# Changing an antibody Fv against a Myxococcus ABM domain-containing protein

The binder covers a surface made of helix, loop and strand on an ABM domain-containing protein from Myxococcus. Charged side chains lie alongside a hydrophobic patch where helix and loop meet.

Target sequence: MAVMVMVKLRSQSEYDAVARELVRRGVTSTALLSHVSAATDEGFLVVDIWPSRQAWEQFVSSKLEPCMKAVPGIARPEVRIFEAYNVGWPGRMAEAEEQPQAH

Starting Fv: VH: EVQLQQSGPELEKPGASVKISCKASGYTNNYYYINWVKQSNGKSLEWIGNIDFDDGETSYNQKFKGRATLTVDKSSSTAYMQLKSLTSEDSAVYYCARDSWLLYEMRYWGQGTTLTVSS VL: DIQMTQSPASLSASVGETVTITCRASKNIGNFVAWYQQKQGKSPQLLVYNANLLYEGVPSRFSGSGSGTQFSLKINSLQPEDFGSYYCQHYSENSYTFGGGTKLEIK

In silico complex, binder last:
């Protein structure tokens, strides 16, 4: 079952630093279905769609945690996970958004 | 397979200190917290604090600040909790429990260490 | 500080019955709730996280619900192995708070 994962970082600069570390380590997300990020009133929000909890947790333990912990001064982020009720893809994944550039 | 093995039962006198260990095994990285939880009278659970196993950063429940000290030894994959100035109210079972840096729920628990403080 | 008020403190039920345990948070905590089961003489075990996500290997007769300040754990069709104590737990901002626990006893 697909999941929506929400990660709240303190700032865009934290997001960018994590993104640079992922690139530096050659990390690409082959399981990620969607990645969206935006500044909000409460920090920098990332919203991912993963095909399963297991796919996301595997990415976390093997890639994301090591990358984030390598960023100096990184704060422990707030993470929320929800089972997806409906996932819609008008124009269906022609973009590399679920690919490495989208962070 | 993640496993947490705690040190054995402790018997102490009021005013003494105790140090309880929690050895972690069965994982691929050090990006997790070891949490310490007190269970009194076999029922109520209280969070004491946690320690980031990677960098040693600690957070404490205000109730235990100044009396509890959390440390890690990365070379032996062991976390420690020291509790000083013991009273009979510290008689309890103490658990270590692991979350991960991005996942906050405590998924893995040690078997518990019984502390008895009596005169 | 956030308090978790869990009820009931004890509950007697028969095998095959359905029971519900509740937790109320002293302020809005979103879905940052976990539920644990503790059998006599054992350490707690995770059942539910993020209020309604079942941990791997937990039987589907367990379910969690709620958000904000009101949360529930439901156990459908109780089995003999379900008797024991249950705890809700809030987590956020370097703090963890457990509910007072519910002892679920046979009959």
């Amino acid at each position: 079952m697909a999941v929506m994962v929400m990660v709240k970082l303190r700032s865009q600069s934290e997001y960018d630093a994590v993104a640079r570390e992922l690139v530096r380590r050659g990390v690409t997300s082959t399981a990620l279905l969607s990645h969206v990020s935006a500044a909000t009133d409460e920090g920098f929000l990332v919203v991912d769609i993963w095909p399963s909890r297991q796919a996301w947790e595997q990415f976390v333990s093997s890639k994301l945690e090591p990358c984030m912990k390598a960023v100096p001064g990184i704060a422990r982020p707030e993470v929320r996970i929800f089972e997806a009720y409906n996932v819609g893809w008008p124009g269906r994944m022609a973009e590399a958004e679920e690919q490495p550039q989208a962070h | 397979e993640v496993q947490l093995q705690q040190s054995g039962p402790e018997l102490e006198k009021p005013g003494a200190s105790v140090k309880i260990s929690c050895k972690a095994s069965g994982y691929t990285n050090n990006y997790y917290y070891i949490n310490w939880v007190k269970q009194s009278n076999g029922k109520s659970l209280e969070w004491i604090g946690n320690i980031d196993f990677d960098d040693g950063e600690t957070s404490y429940n205000q109730k235990f600040k100044g009396r509890a000290t959390l440390t890690v030894d990365k070379s032996s994959s062991t976390a420690y909790m020291q509790l000083k100035s013991l009273t009979s109210e510290d008689s309890a079972v103490y658990y270590c429990a692991r979350d991960s840096w991005l996942l906050y729920e405590m998924r893995y628990w040690g078997q518990g260490t019984t502390l008895t403080v009596s005169s | 500080d956030i308090q978790m008020t869990q009820s009931p403190a004890s509950l007697s039920a028969s095998v095959g019955e359905t029971v519900t345990i509740t937790c109320r948070a002293s302020k809005n905590i979103g879905n940052f709730v976990a539920w644990y089961q503790q059998k006599q003489g054992k350490s707690p075990q995770l059942l539910v996280y993020n209020a309604n996500l079942l941990y791997e290997g937990v039987p589907s007769r367990f379910s969690g619900s709620g958000s904000g300040t009101q949360f529930s754990l439901k156990i459908n069709s109780l089995q003999p192995e379900d008797f024991g104590s249950y705890y809700c737990q809030h987590y956020s901002e370097n703090s963890y708070t457990f509910g007072g626990g519910t002892k679920l006893e046979i009959k």

All structures and binding effects here come from computation, not experiment. Binder residues are marked heavy or light, and unmarked residues belong to the target. Numbering runs sequentially along each chain. Each trial modifies the incumbent, the best design so far.

## Trial 1: heavy L102S + heavy R107Q

In CDR-H3, heavy L102 rests against V60, L64, E65, M68 and P77, while heavy R107 forms a salt bridge with E57. The variant is much less likely to bind, by the model, and is dropped. It has no reliable placement on the target. Losing the hydrophobic side chain, the charge pair or both could be responsible.

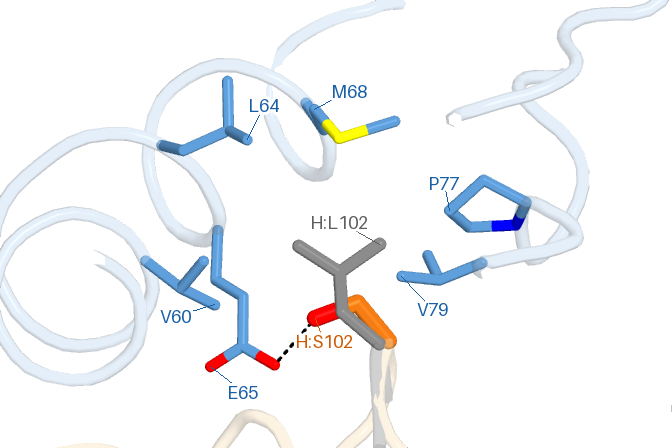
Heavy L102S beside V60, L64, M68 and P77, with the old side chain gray, the new one orange and target residues blue. Only one of the repeated predictions is pictured each time, with dashes for its possible hydrogen bonds; the discussion ignores those that don't recur across predictions.

## Trial 2: heavy N29Y + heavy Y31F

In CDR-H1, heavy N29 hydrogen-bonds to the S61 backbone, and heavy Y31 lies against E65, P66 and K69. The pair is predicted to be severely damaging, so the incumbent stays. The new geometry is uncertain. Tyrosine may be too bulky to replace the asparagine, but neither change is tested alone.

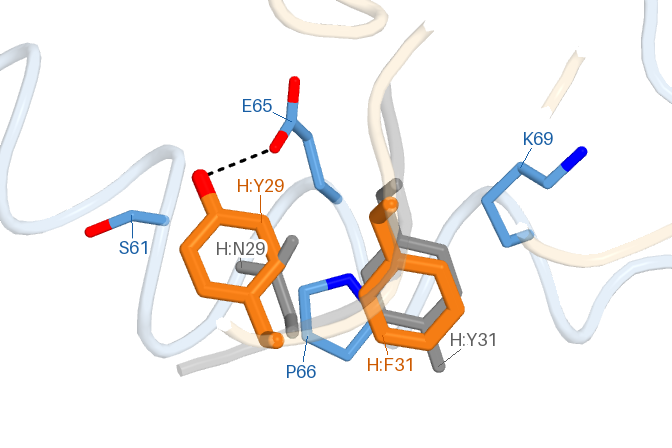
Heavy N29Y + heavy Y31F with S61, E65, P66 and K69.

## Trial 3: heavy W101D + light L54I

Heavy W101 in CDR-H3 spreads across M68, K69 and the loop from I74 to P77. Light L54 in CDR-L2 hydrogen-bonds to R53 through its backbone. This is a far poorer predicted binder and is discarded. No dependable complex emerges, plausibly because a small, charged aspartate cannot cover the surface that the ring does.

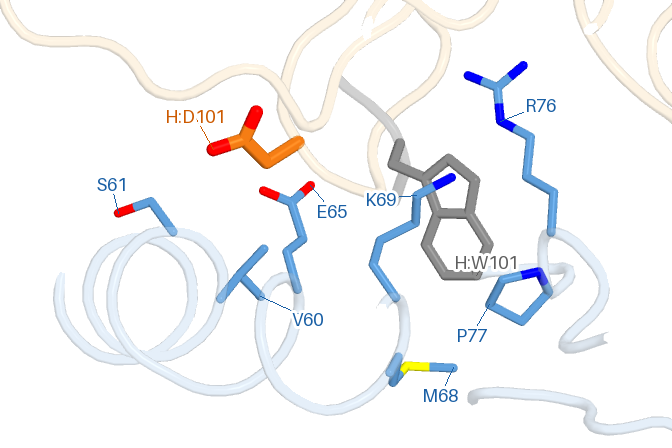
Heavy W101D, overlaid on the incumbent's pose, with E65, M68, K69, R76 and P77.

## Trial 4: heavy W101Q + light N31Q + light N50I

The same tryptophan changes, along with light N31, which touches F82, and light N50, which hydrogen-bonds to the I81 backbone. The variant is predicted to bind more weakly and is set aside. Its contacts cannot be assigned with confidence. Together with trial 3, it suggests that heavy position 101 is ill suited to a polar side chain without a ring.

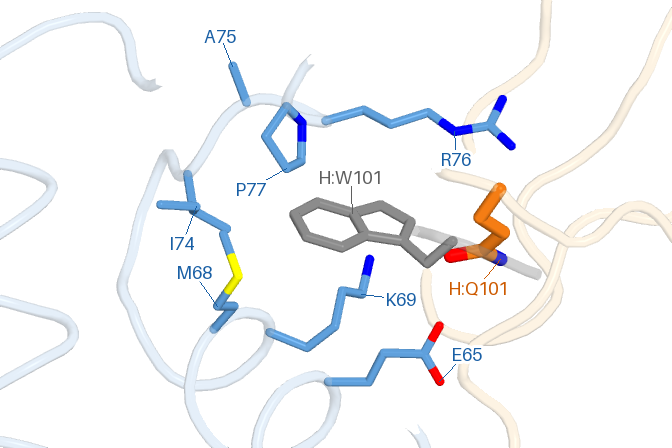
Heavy W101Q, overlaid on the incumbent's pose, with M68, K69 and I74 to P77.

## Trial 5: heavy F53V + light G30Y

Heavy F53 in CDR-H2 makes no lasting target contact, and light G30 in CDR-L1 only grazes R80. The pair is predicted to be advantageous, and both changes enter the incumbent. Light Y30 now lies against R80, while heavy V53 remains unengaged. A ring beside arginine's flat, charged group is a plausible source of the gain, though an indirect effect of the valine is possible.

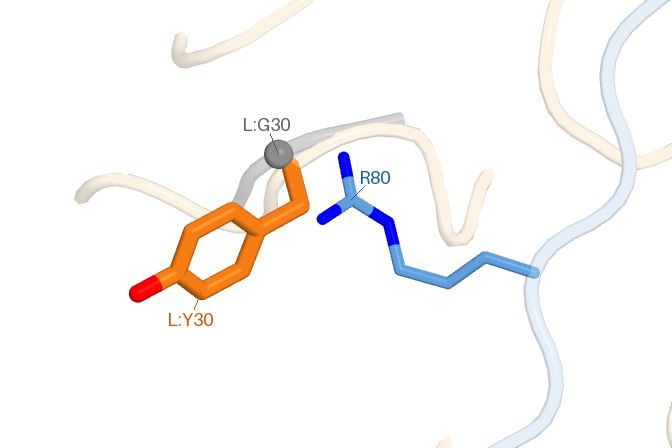
Light G30Y with R80.

## Trial 6: heavy Y33V + light Y96L

Heavy Y33 in CDR-H1 presses against R76, which light Y96 in CDR-L3 only brushes in the incumbent. Predicted binding is far weaker, and both tyrosines stay. The model settles on no clear arrangement. Removing aromatic cover from R76 may be the cause.

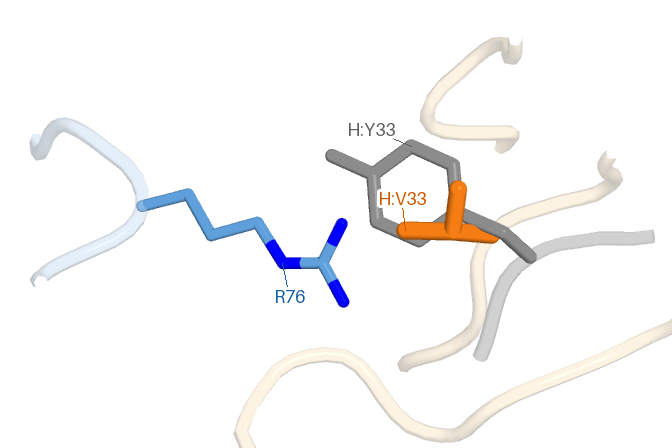
Heavy Y33V with R76.

## Trial 7: heavy Y27I + heavy Y104D + light E93W

Heavy Y27 has no regular target partner. Heavy Y104 in CDR-H3 touches R76 and hydrogen-bonds to the P77 backbone, and light E93 also touches R76. By the model, the variant is less likely to bind, and it is not kept. Heavy D104 forms a salt bridge with R76, light W93 contacts the same arginine, and heavy I27 adds no contact. The new charge pair may not repay the lost ring and hydrogen bond.

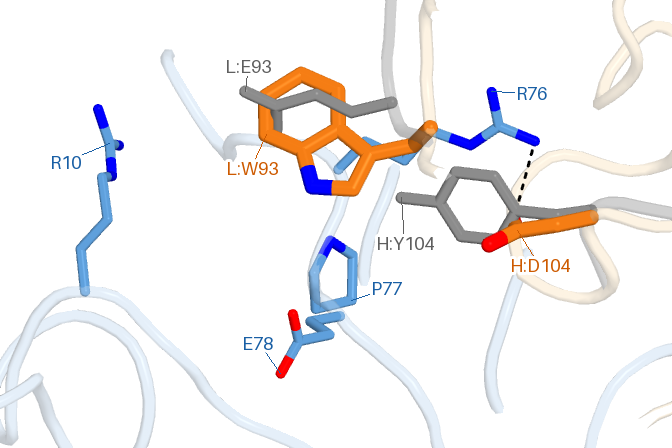
Heavy Y104D + light E93W with R10, R76, P77 and E78.

## Trial 8: heavy D99A + heavy W101Y + heavy L103M

Within CDR-H3, heavy D99 pairs with R76, heavy W101 spans helix and loop, and heavy L103 touches E57 and V60. The result is a far better predicted binder, and all three changes carry forward.

Heavy A99 gives up the salt bridge. Heavy Y101 keeps the backbone hydrogen bonds to E65 and R76 and now leans on E65, but no longer on I74 or A75. Heavy M103 retains only E57. These contacts do not readily explain so large a gain. Perhaps the loop fits better, or avoids the cost of stripping water from an aspartate.

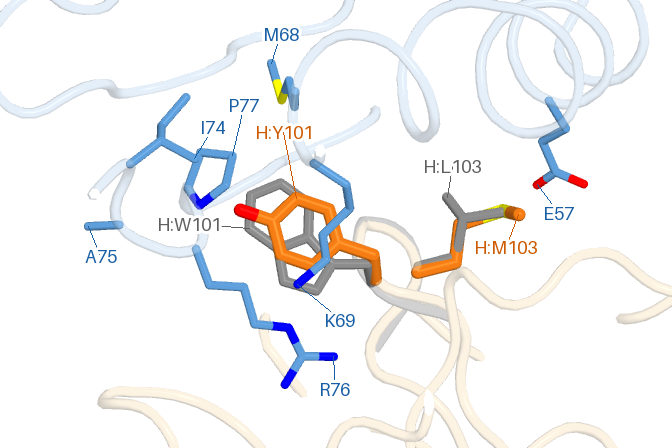
Heavy W101Y + heavy L103M with E57, M68, K69, R76 and P77.

## Trial 9: heavy D52L + heavy Y104H + light Y49T

Heavy D52 in CDR-H2 forms a salt bridge with K69, heavy Y104 engages R76 and P77, and framework residue light Y49 hydrogen-bonds to R53 and E57. The set is predicted to be highly damaging and is rejected. Heavy L52, heavy H104 and light T49 still reach K69, R76 and R53, respectively, but the salt bridge and the bonds to P77 and E57 disappear. Those losses probably outweigh contacts gained elsewhere with I81 and R76.

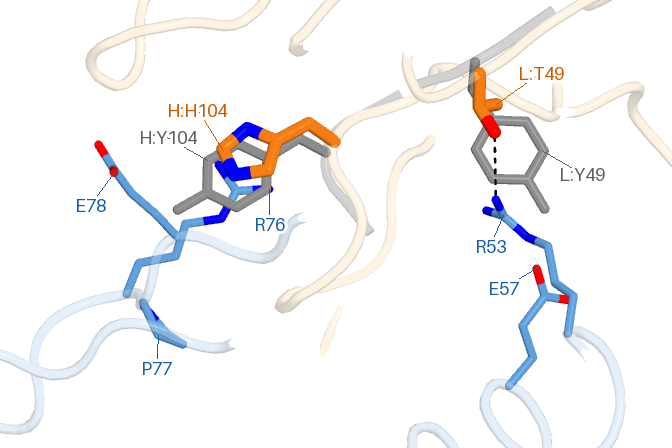
Heavy Y104H + light Y49T with R53, E57, R76 and P77.

## Trial 10: heavy Y31F + heavy Y104W

Heavy Y31 covers E65, P66 and K69, while heavy Y104 meets R76 and the P77 backbone. The pair is predicted to be tolerated, leaving binding about level, and the incumbent stands. Heavy F31 keeps the same partners, and heavy W104 trades the P77 bond for contact with E78. The hydroxyl of heavy Y31 appears dispensable here, which makes heavy N29Y the likelier culprit in trial 2.

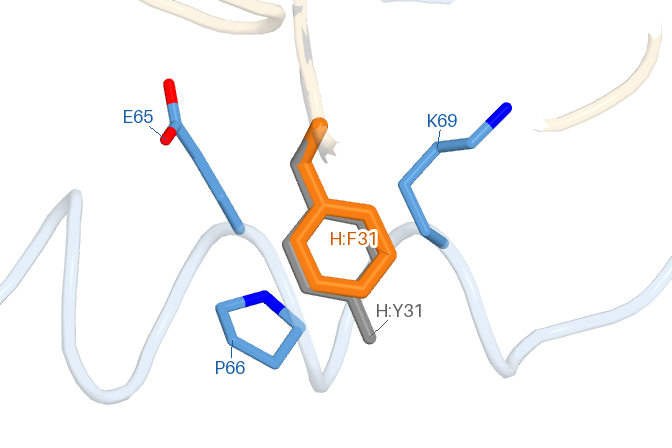
Heavy Y31F with E65, P66 and K69.

## Trial 11: heavy Y104F + heavy R107N + light L53I

Heavy Y104 bonds to P77, heavy R107 pairs with E57, and light L53 in CDR-L2 sits against R53, I81 and E83. Binding becomes much less likely, by the model, and nothing is carried forward. There is no trustworthy structure to inspect. Phenylalanine lacks the bonding hydroxyl, and, as in trial 1, the positive partner of E57 is removed. Either could contribute.

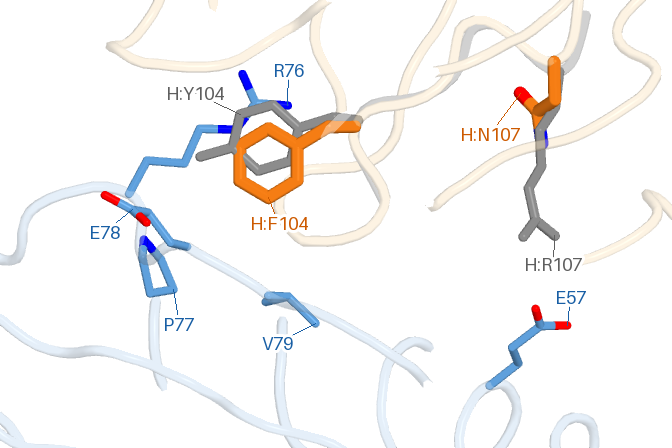
Heavy Y104F + heavy R107N with E57, R76, P77 and E78.

## Trial 12: heavy Y33A + heavy Y101F + light L53D

Heavy Y33 flanks R76, heavy Y101 lies between helix and loop, and light L53 touches R53, I81 and E83. This variant is predicted to bind much more weakly and is dropped. Heavy F101 preserves its contacts, but heavy A33 loses R76, and light D53 gives up I81 and E83 while forming a salt bridge with R53. Hydrogen bonds to S61 and R80 vanish elsewhere. Lost packing seems a likelier cause than the missing hydroxyl at heavy position 101.

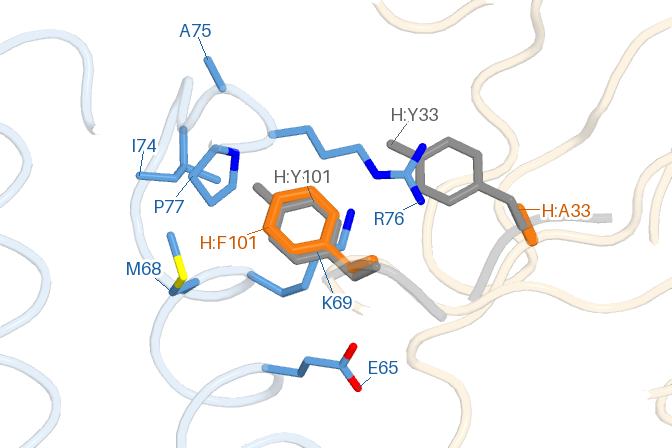
Heavy Y101F + heavy Y33A with E65, M68, K69, R76 and P77.

## Trial 13: heavy L102V + light F32Y + light L54V

Heavy L102 fills the hydrophobic patch, light F32 in CDR-L1 touches E78 and R80, and the light L54 backbone bonds to R53. A poorer predicted binder results, so the incumbent holds. Heavy V102 no longer reaches L64, M68 or P77. Light Y32 adds a hydrogen bond to E78, and light V54 keeps the backbone bond. The shorter side chain at heavy position 102 is the most plausible cost.

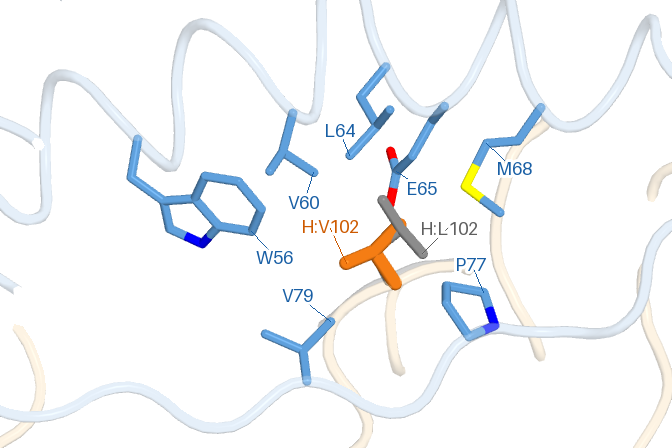
Heavy L102V with V60, L64, M68, P77 and V79.

## Trial 14: heavy D55N + heavy M106F + light F32L

Heavy D55 in CDR-H2 forms a salt bridge with K69, heavy M106 in CDR-H3 has no persistent target contact, and light F32 rests on E78 and R80. The variant is predicted to bind more tightly and becomes the incumbent. Heavy N55 scarcely reaches K69, heavy F106 gains no target partner, light L32 keeps both neighbours, and light N31 loses a bond to R80. The contacts leave the gain unexplained.

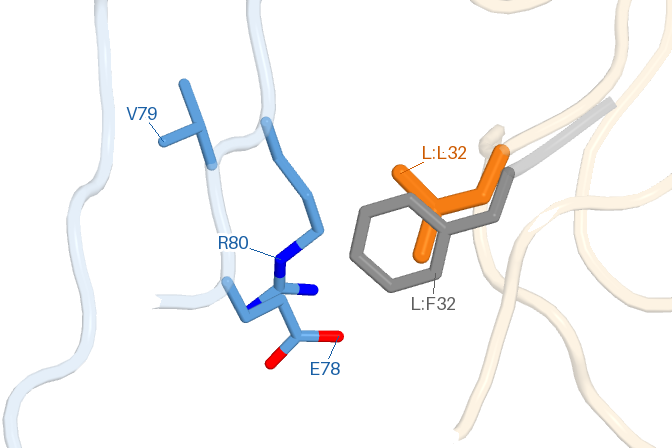
Light F32L with E78, V79 and R80.

## Trial 15: heavy Y31Q + heavy D52Q + light Y30E

Heavy Y31 lies along the helix, heavy D52 pairs with K69, and light Y30 covers R80. The changes are predicted to be very damaging and are discarded. Heavy Q31 keeps its neighbours, heavy Q52 makes a neutral hydrogen bond to K69, and light E30 forms a salt bridge with R80. Heavy D54 and light L32 lose packing against K69 and R80, respectively. The new polar contacts apparently cannot replace the rings and the original charge pair.

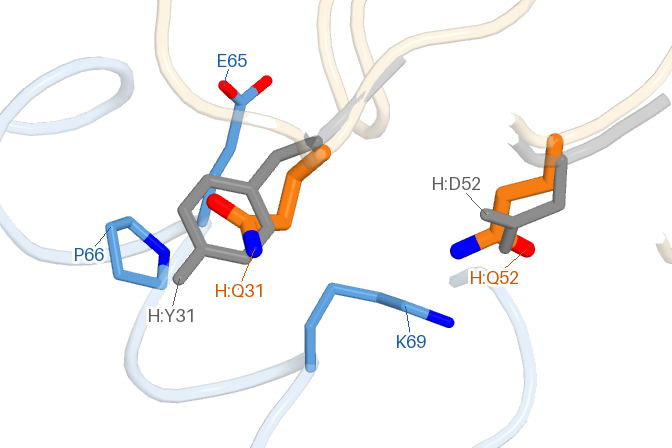
Heavy Y31Q + heavy D52Q with E65, P66 and K69.

## The resulting design

The best design comes from trial 14 and is a far better predicted binder than the start, with a confidently modelled interface. It carries heavy F53V + D55N + D99A + W101Y + L103M + M106F and light G30Y + F32L.

Final Fv: VH: EVQLQQSGPELEKPGASVKISCKASGYTNNYYYINWVKQSNGKSLEWIGNIDVDNGETSYNQKFKGRATLTVDKSSSTAYMQLKSLTSEDSAVYYCARASYLMYEFRYWGQGTTLTVSS VL: DIQMTQSPASLSASVGETVTITCRASKNIYNLVAWYQQKQGKSPQLLVYNANLLYEGVPSRFSGSGSGTQFSLKINSLQPEDFGSYYCQHYSENSYTFGGGTKLEIK

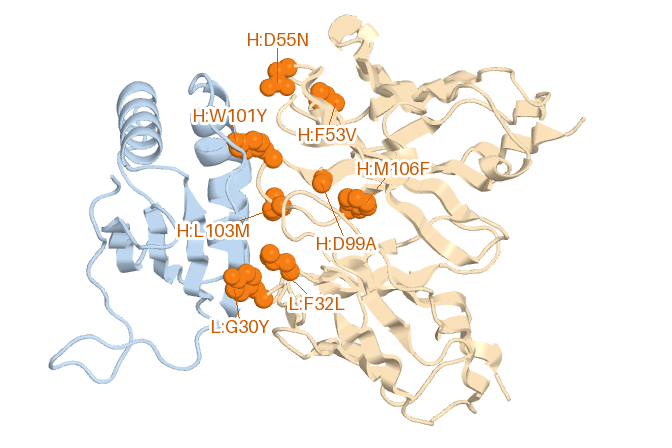
The whole final complex, with the target pale blue, the binder pale orange and side chains that differ from the start as orange spheres.

## What this target wants

Every trial combines changes, so preferences at single positions are inferences. At the centre, the predictions favor an aromatic ring at heavy 101, tyrosine in the best design, and a leucine at heavy 102 that reaches L64, M68 and P77. Around R76 they favor tyrosine at heavy 33 and tyrosine or tryptophan at heavy 104. A ring also suits heavy 31, against the helix.

The charge pairs that appear worth keeping are heavy D52 with K69 and heavy R107 with E57, whereas the aspartates at heavy 55 and 99 can go. On the light chain, the predictions favor tyrosine at light 30 against R80, tyrosine at light 49 beside R53 and E57, and leucine at light 53 against I81.

The predictions argue against shrinking the central side chains to small or polar ones, stripping rings from around R76, and trading packing for a new salt bridge. Each variant that makes that trade is a poorer predicted binder.